The target was ribosomal-protein-alanine N-acetyltransferase from Stella.

Target sequence: MTALPPGRIEAIGPGDGEWLALLHAACFPAEPWPADAWDGLLAQPGVVGAALVAGDRPIGLALWRSVVDEAEILTIGVDPAHRRRAAGRMLLDHLLAVLPDGVDRVHLEVAEDNAAAVALYAAAGFRQVGIRPGYYRRPRGPAVTALLFTRVRANGLVGIADSDYRPGYHGRATRKRV

Starting binder sequence: MKKRLEEEREEFVPWMEAALDLVEKLPPDNPFARWMHRLARRFLRKYKNTGDDDDIVILQRDLMSFLKFMLKLL

A model of the two together, with the target as the first chain:
């Protein structure tokens, strides 16, 4: 008995905005992004995207941004009409695997009522590090709290060179490689 | 040089806050526009809170690029 073949991950870039707009609208019908927004975002410094493709059909997407030693997930979604088991996890794992070596933290904000996304991030090693009460205004119903998640890249390395006297946070010092 | 960067940040932050306040009042008022406004505020918070001089320069440049993008799109 053979499991369904997993989709494959393909890079996306400027010029892909038309089909990205359609795919994103399928994933997030209340918050569609126009095609020229996609092209413009992908042209921003440090912004990278990927699609999950099954056969010839894109069924999921992720967009993230890295700057110096940090990255942030801007959006990640899977078309519910074409959902495959673990598709969101495949996109997230790919994103984490291709981050530049210098990136030691990944951040995101997610609405607390998005239970599927919250479960996905927790399972992938993200931890809640804060909240922003009432951050998302809604046309109907109360404002919704944003949950702040962070994943720290685990490396067992010791030795702190550039923040040895605690000038700020310690993320960079714990990642140093000799 | 470090003192000059901190003075530039102190001037840039109020200017950028005022610019973002104005952009938020412009049409259109739709979910994507609101998402862009929230994202710009996230970028500004990181810029305000970074302690690394190299990050200040990079983040200021990137924030200007994003503001320009928002103005073009809206």
């Amino acid at each position: 008995m053979t499991a369904l073949p997993p989709g494959r991950i393909e890079a996306i870039g400027p010029g892909d905005g038309e089909w990205l707009a359609l795919l994103h609208a399928a994933c997030f019908p209340a918050e569609p992004w126009p095609a020229d927004a996609w092209d413009g975002l992908l042209a921003q410094p440090g912004v990278v995207g990927a699609a999950l493709v099954a056969g010839d059909r894109p069924i999921g997407l992720a967009l993230w941004r890295s700057v110096v030693d940090e990255a942030e997930i801007l959006t990640i979604g899977v078309d519910p009409a074409h959902r495959r088991r673990a598709a969101g996890r495949m996109l997230l794992d790919h994103l984490l695997a291709v981050l530049p070596d210098g990136v030691d933290r990944v951040h995101l904000e997610v609405a607390e009522d998005n239970a599927a996304a919250v479960a996905l991030y927790a399972a992938a090693g993200f931890r809640q590090v804060g909240i922003r009460p009432g951050y998302y205004r809604r046309p109907r119903g109360p404002a919704v709290t944003a949950l702040l998640f962070t994943r720290v890249r685990a490396n067992g390395l010791v030795g702190i060179a550039d923040s040895d006297y605690r000038p700020g946070y310690h993320g960079r010092a714990t990642r140093k490689r000799v | 040089m470090k003192k000059r960067l901190e003075e530039e940040r102190e001037e840039f932050v109020p200017w950028m806050e005022a610019a973002l306040d104005l952009v938020e009042k412009l049409p259109p008022d739709n979910p994507f526009a609101r998402w862009m406004h929230r994202l710009a505020r996230r970028f500004l918070r990181k810029y305000k809170n970074t302690g690394d001089d190299d990050d200040i320069v990079i983040l200021q440049r990137d924030l200007m690029s994003f503001l320009k993008f928002m103005l073009k799109l809206l």

All structures here were computed, and each effect on binding was judged from how a structure prediction model scored the interface, with nothing measured.

Step 1 made two replacements in the binder's second helix, R to K at position 34 and W to D at position 35. R34 had no lasting contact with the target, while W35 lay against target W33, L41 and L74. The variant ranked better and became the template, the design on which further replacements were made. K34 hydrogen-bonded to the backbone of target Y135, which D35 only grazed. Binder R38 and R42 gained salt bridges to target E72 and E70, respectively, and L39 gained a backbone hydrogen bond to target R65. Removing the bulky tryptophan may have let the helix settle into these polar contacts, though neither replacement was tested alone.

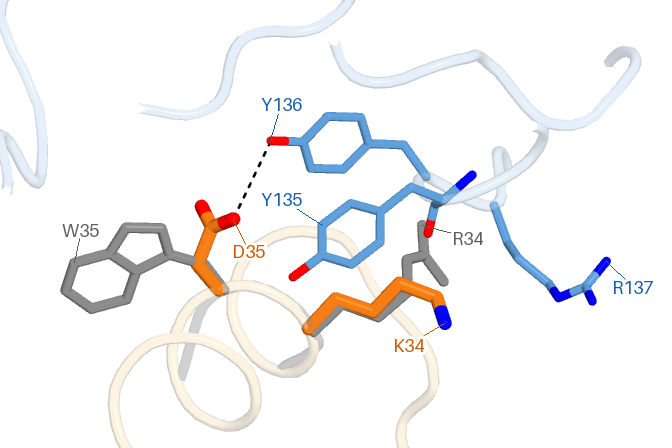
R to K at position 34 and W to D at position 35 near target Y135, Y136 and R137, with old side chains gray, new ones orange and target residues blue. Each close-up shows one of several predicted models, with close polar atoms joined by dashes; a bond that most other predictions lack is treated as absent in the text.

Step 2 combined R to L at position 42 with F to L at position 66, in the third helix. R42 bridged to target E70 and E72 and touched H107; F66 rested on target Q44 and shared a backbone hydrogen bond with it. The pair underperformed badly in silico and was dropped. The model could not place this binder reliably, so the effects of removing a charge and an aromatic ring could not be separated.

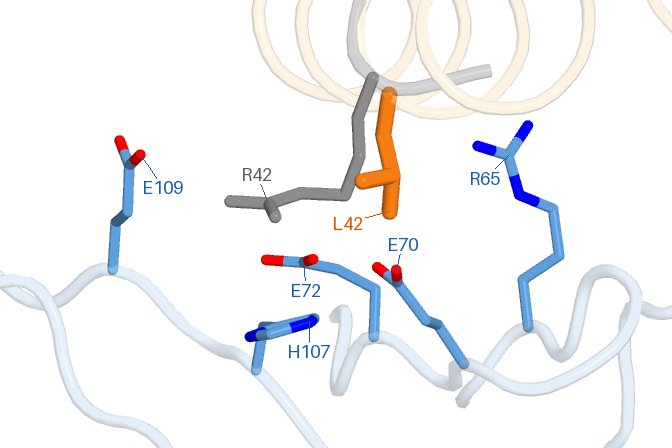
R to L at position 42, overlaid on the template's pose beside target E70, E72 and H107.

In step 3, R to L at position 42 came with D to E at position 54. R42 held the same two salt bridges, and D54, in the third helix, had no consistent target partner. This variant also ranked far worse, and its placement was uncertain. The shared leucine was the obvious suspect, but it had been tried only in pairs and on one template.

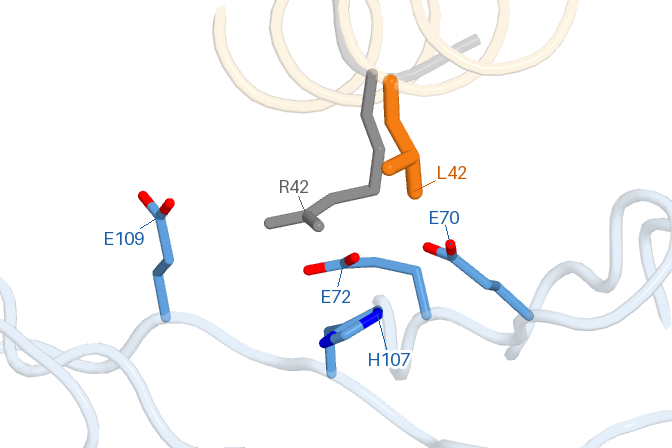
R to L at position 42, overlaid on the template's pose near target E70, E72 and E109.

Step 4 tried L to R at position 39 and F to L at position 43, both in the second helix. L39 sat on the target's strands at R65, E72 and L74, and F43 covered target R65 and V67. By the model, the result was much less likely to bind, and no dependable complex emerged. An arginine at 39 would bring positive charge close to target R65 and the nonpolar L74, a plausible but unconfirmed cause.

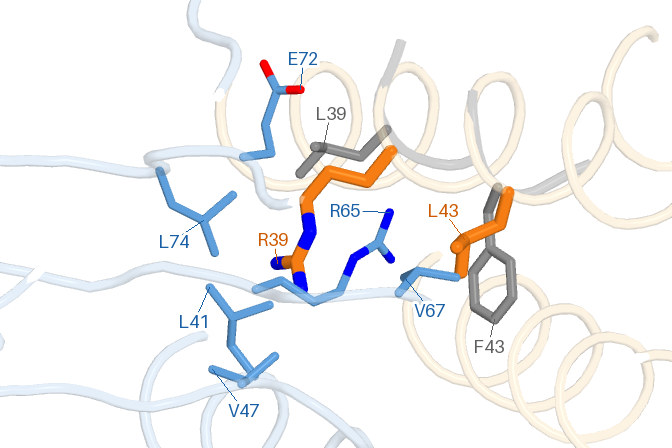
L to R at position 39 and F to L at position 43, overlaid on the template's pose by target R65, V67 and L74.

Step 5 paired R to K at position 38 with D to S at position 52. R38 formed salt bridges with target E72 and E109, whereas the loop residue D52 made no regular contact. The variant was far inferior by the score, with no trustworthy binding geometry. Lysine keeps the charge but lacks arginine's broad, flat end, which may have mattered here; the loop replacement could also have contributed.

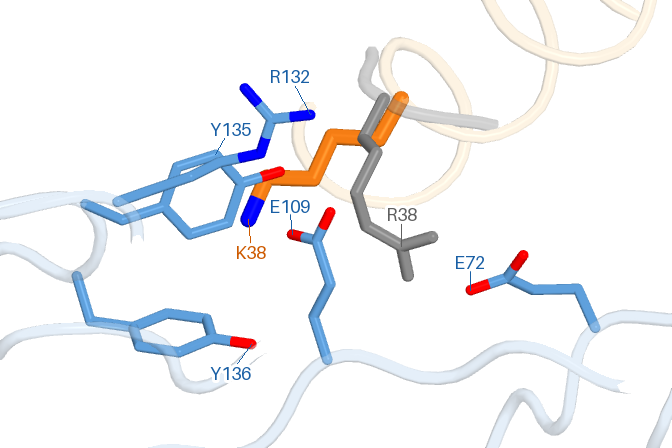
R to K at position 38, overlaid on the template's pose among target E72, E109 and R132.

The replacements in step 6 were F to Y at position 32 and R to E at position 38. F32 nestled against target W33, P34 and A37, and R38 spanned target E72 and E109. The design ranked far below the template and could not be positioned with confidence. Glutamate at 38 would probably be repelled by those two acids, and the tyrosine added a hydroxyl beside a nonpolar patch.

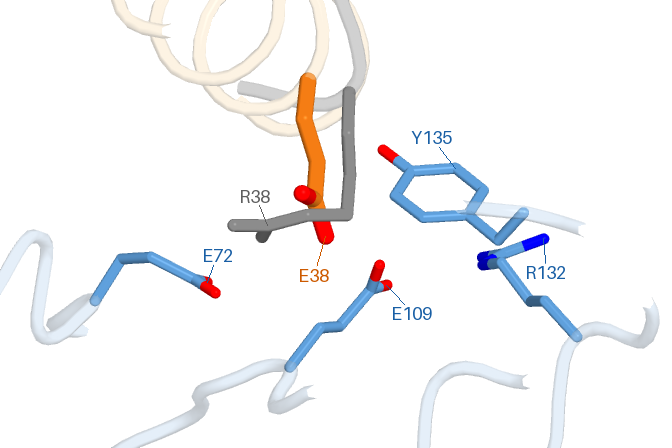
R to E at position 38, overlaid on the template's pose next to target E72 and E109.

Step 7 altered the third helix, with D to Q at position 62 and F to L at position 69. D62 touched target P45, and F69 lay across target G40, L41 and Q44. The variant ranked worse and was set aside. Both new residues kept the same partners, although binder R42 lost its bridge to target E70. Leucine may cover the shallow surface at a glycine less fully than a ring does, but the contacts did not settle the cause.

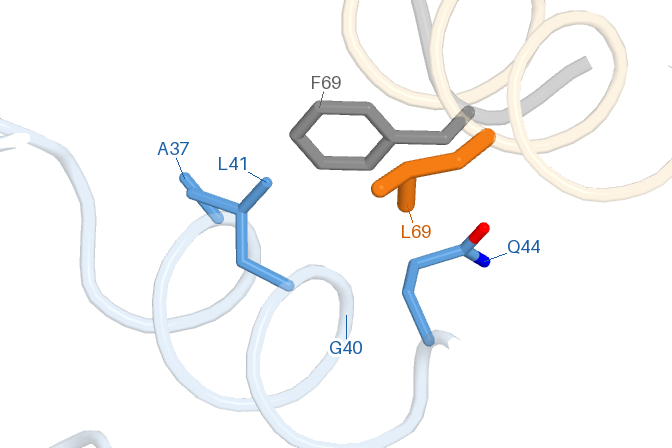
F to L at position 69, facing target A37, G40, L41 and Q44.

Step 8 introduced P to L at position 31 and D to E at position 62. P31, at the start of the second helix, touched target E31 and Y136, while D62 met target P45. The ranking was essentially unchanged, so the template stayed. L31 also reached target Y135, E62 remained on P45, and binder R38 came against target R132. The extra nonpolar contact apparently added little.

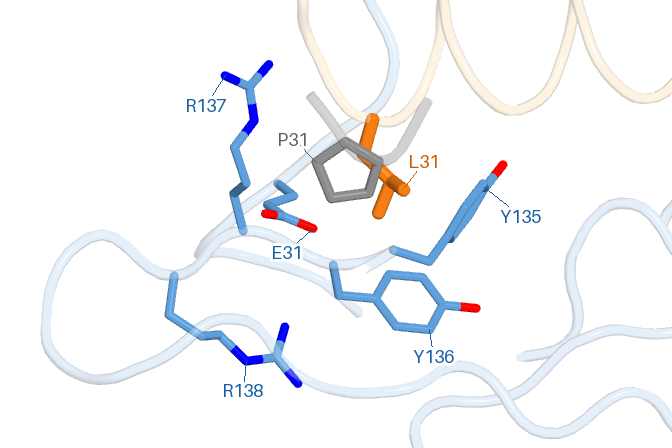
P to L at position 31, beside target E31, Y135 and Y136.

In step 9, D to P at position 35 accompanied F to L at position 69. D35 only brushed target Y135, and F69 covered target G40, L41 and Q44. The combination heavily underperformed the template in silico, and the model found no reliable arrangement for it. Proline lacks the backbone NH that a helix needs, so it may have distorted the main binding helix, adding to any cost of the leucine.

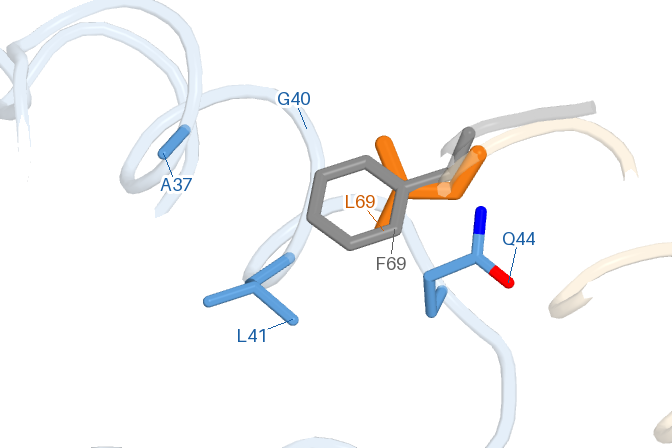
F to L at position 69, with target G40, L41 and Q44.

Step 10 made a single replacement, P to N at position 31, where the proline had contacted target E31 and Y136. The variant outperformed the template in silico and took its place. N31 kept the Y136 contact and hydrogen-bonded to target E31 and the backbone of target R137. Binder D29 gained a backbone hydrogen bond to R137 as well. An amide can both donate and accept hydrogen bonds, which probably suited these target loops better than proline or leucine did.

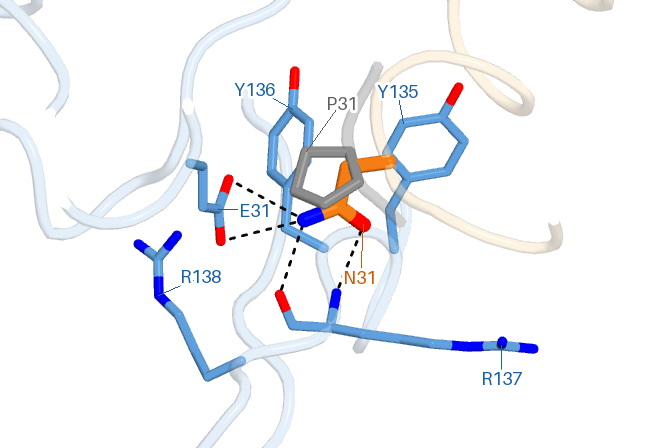
P to N at position 31, among target E31, Y136 and R137.

Step 11 tested R to Y at position 38 alone, at the residue bridging target E72 and E109. The two designs were about level by the score, and the arginine was kept. Y38 formed no salt bridges but lay against target E109 and R132. Positive charge was thus not essential here, and a large, flat side chain seemed able to compensate through surface contact.

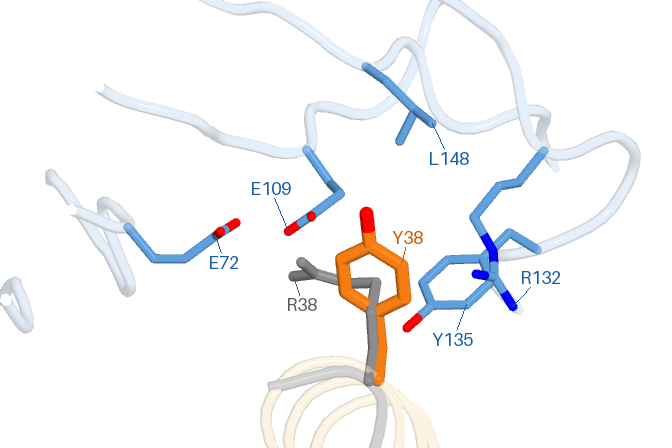
R to Y at position 38, near target E72, E109 and R132.

Step 12 joined F to M at position 32 with K to I at position 34. F32 sat against target W33, P34 and A37, and K34 hydrogen-bonded with target Y135. The model rated this design less likely to bind, and it was not kept. M32 retained its neighbors and added target L41, while I34 touched Y135 without hydrogen bonding. Binder D29 lost its hydrogen bond and salt bridge to target R137, and L39 lost its hydrogen bond to target R65. The thinner polar network may explain the decline, though either replacement could have caused it.

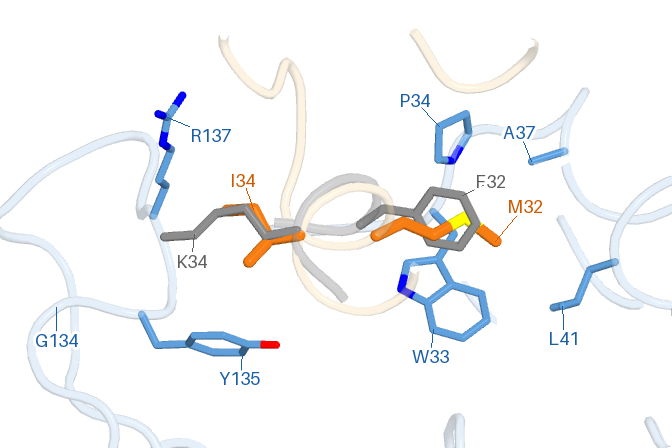
F to M at position 32 and K to I at position 34, by target W33, P34, L41 and Y135.

Step 13 combined F to R at position 32 with F to L at position 69. The first ring contacted target W33, P34 and A37, and the second the nearby G40, L41 and Q44. The variant ranked much worse, without a credible docked structure. Losing both rings and putting a charge against a nonpolar patch probably undermined this side of the interface.

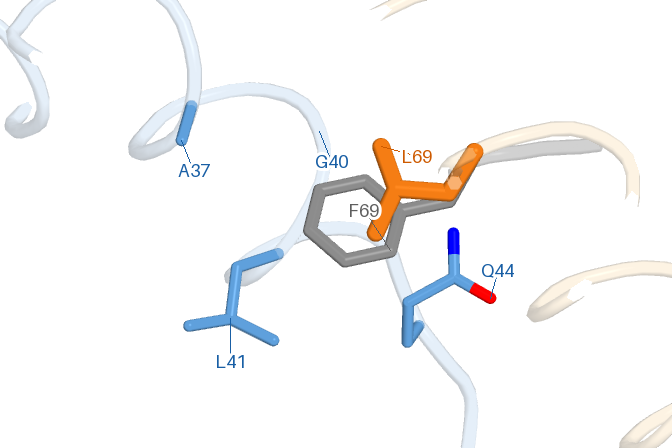
F to L at position 69, overlaid on the template's pose at target G40, L41 and Q44.

Step 14 brought together R to L at position 42 and F to L at position 43. In this template, R42 bridged to target E72 and touched H107, and F43 lay over target R65 and V67. The pair was superior by the score and became the template. L42 rested against E72, L43 kept the phenylalanine's partners, and binder N31 made added contact with target E31. The contacts did not clearly explain the gain. Both leucines had appeared in poorly ranked variants, so their effect seemed to depend on the accompanying residues, perhaps each other or N31.

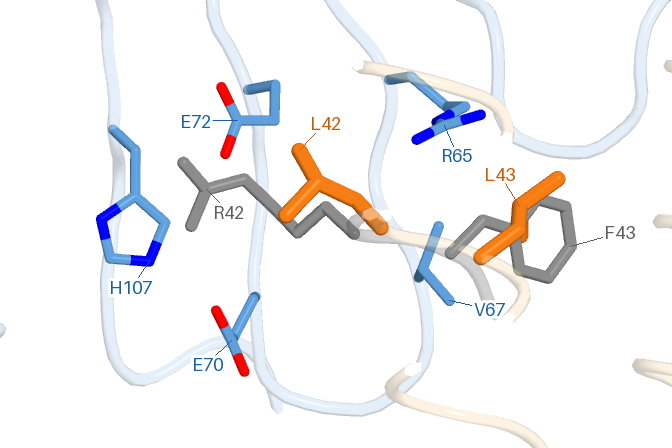
R to L at position 42 and F to L at position 43, against target R65, V67 and E72.

Step 15 tried R to Q at position 38 and L to M at position 73. R38 bridged target E72 and E109, and L73, in the third helix, touched target A37. The design was far inferior by the score and was discarded. Q38 hydrogen-bonded to target R132 and touched Y135, while M73 added target D36. Glutamine may have lost the salt bridges without supplying tyrosine's broad surface, although the methionine's share was unknown.

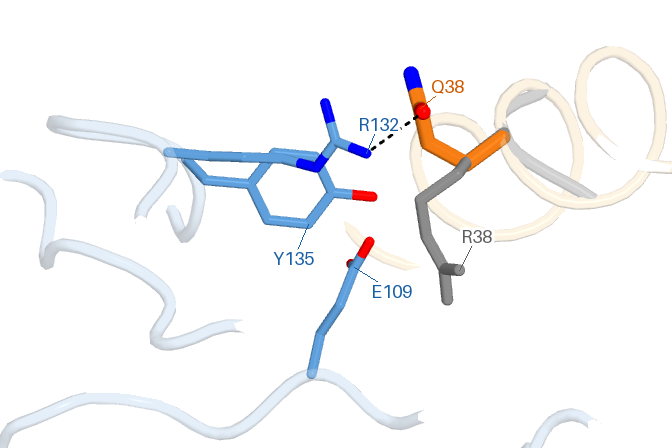
R to Q at position 38, with the template overlaid on the new pose near target E109, R132 and Y135.

The best design overall came from step 14. It carried N31, K34, D35, L42 and L43, ranked far better than the start, and had a confidently predicted interface.

Final binder sequence: MKKRLEEEREEFVPWMEAALDLVEKLPPDNNFAKDMHRLARLLLRKYKNTGDDDDIVILQRDLMSFLKFMLKLL

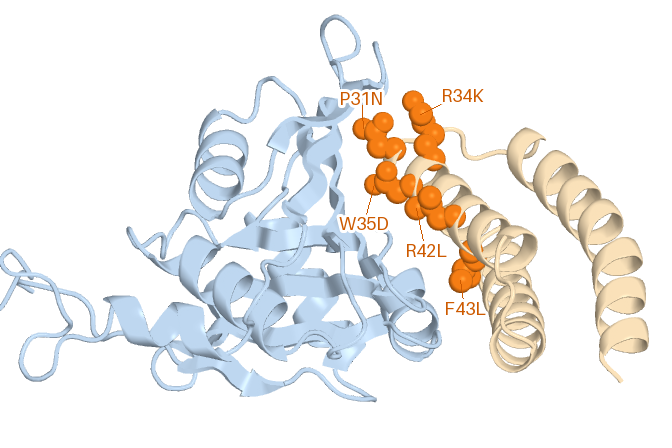
The final complex, with the target pale blue, the binder pale orange and side chains differing from the start as orange spheres.

Against this target, the predictions favored a second helix anchored by polar residues at its start. Asparagine at binder position 31, linking target E31 and R137, was the only gain traced to a single replacement. K34 and D35, adopted together, both hydrogen-bonded with target Y135 in the final model. Position 38 suited a large side chain with a flat end, either arginine between target E72 and E109 or tyrosine against E109 and R132. Leucines at 39, 42 and 43 covered the target's strands, the latter two helping only when introduced together. Phenylalanines were favored at 32, on target W33, P34 and A37, and at 66 and 69, around target Q44.

The predictions argued against replacing those phenylalanines, and against proline at 35, isoleucine at 34, arginine at 39, and lysine, glutamate or glutamine at 38. Each of these warnings came from paired replacements, so none was established for one residue alone.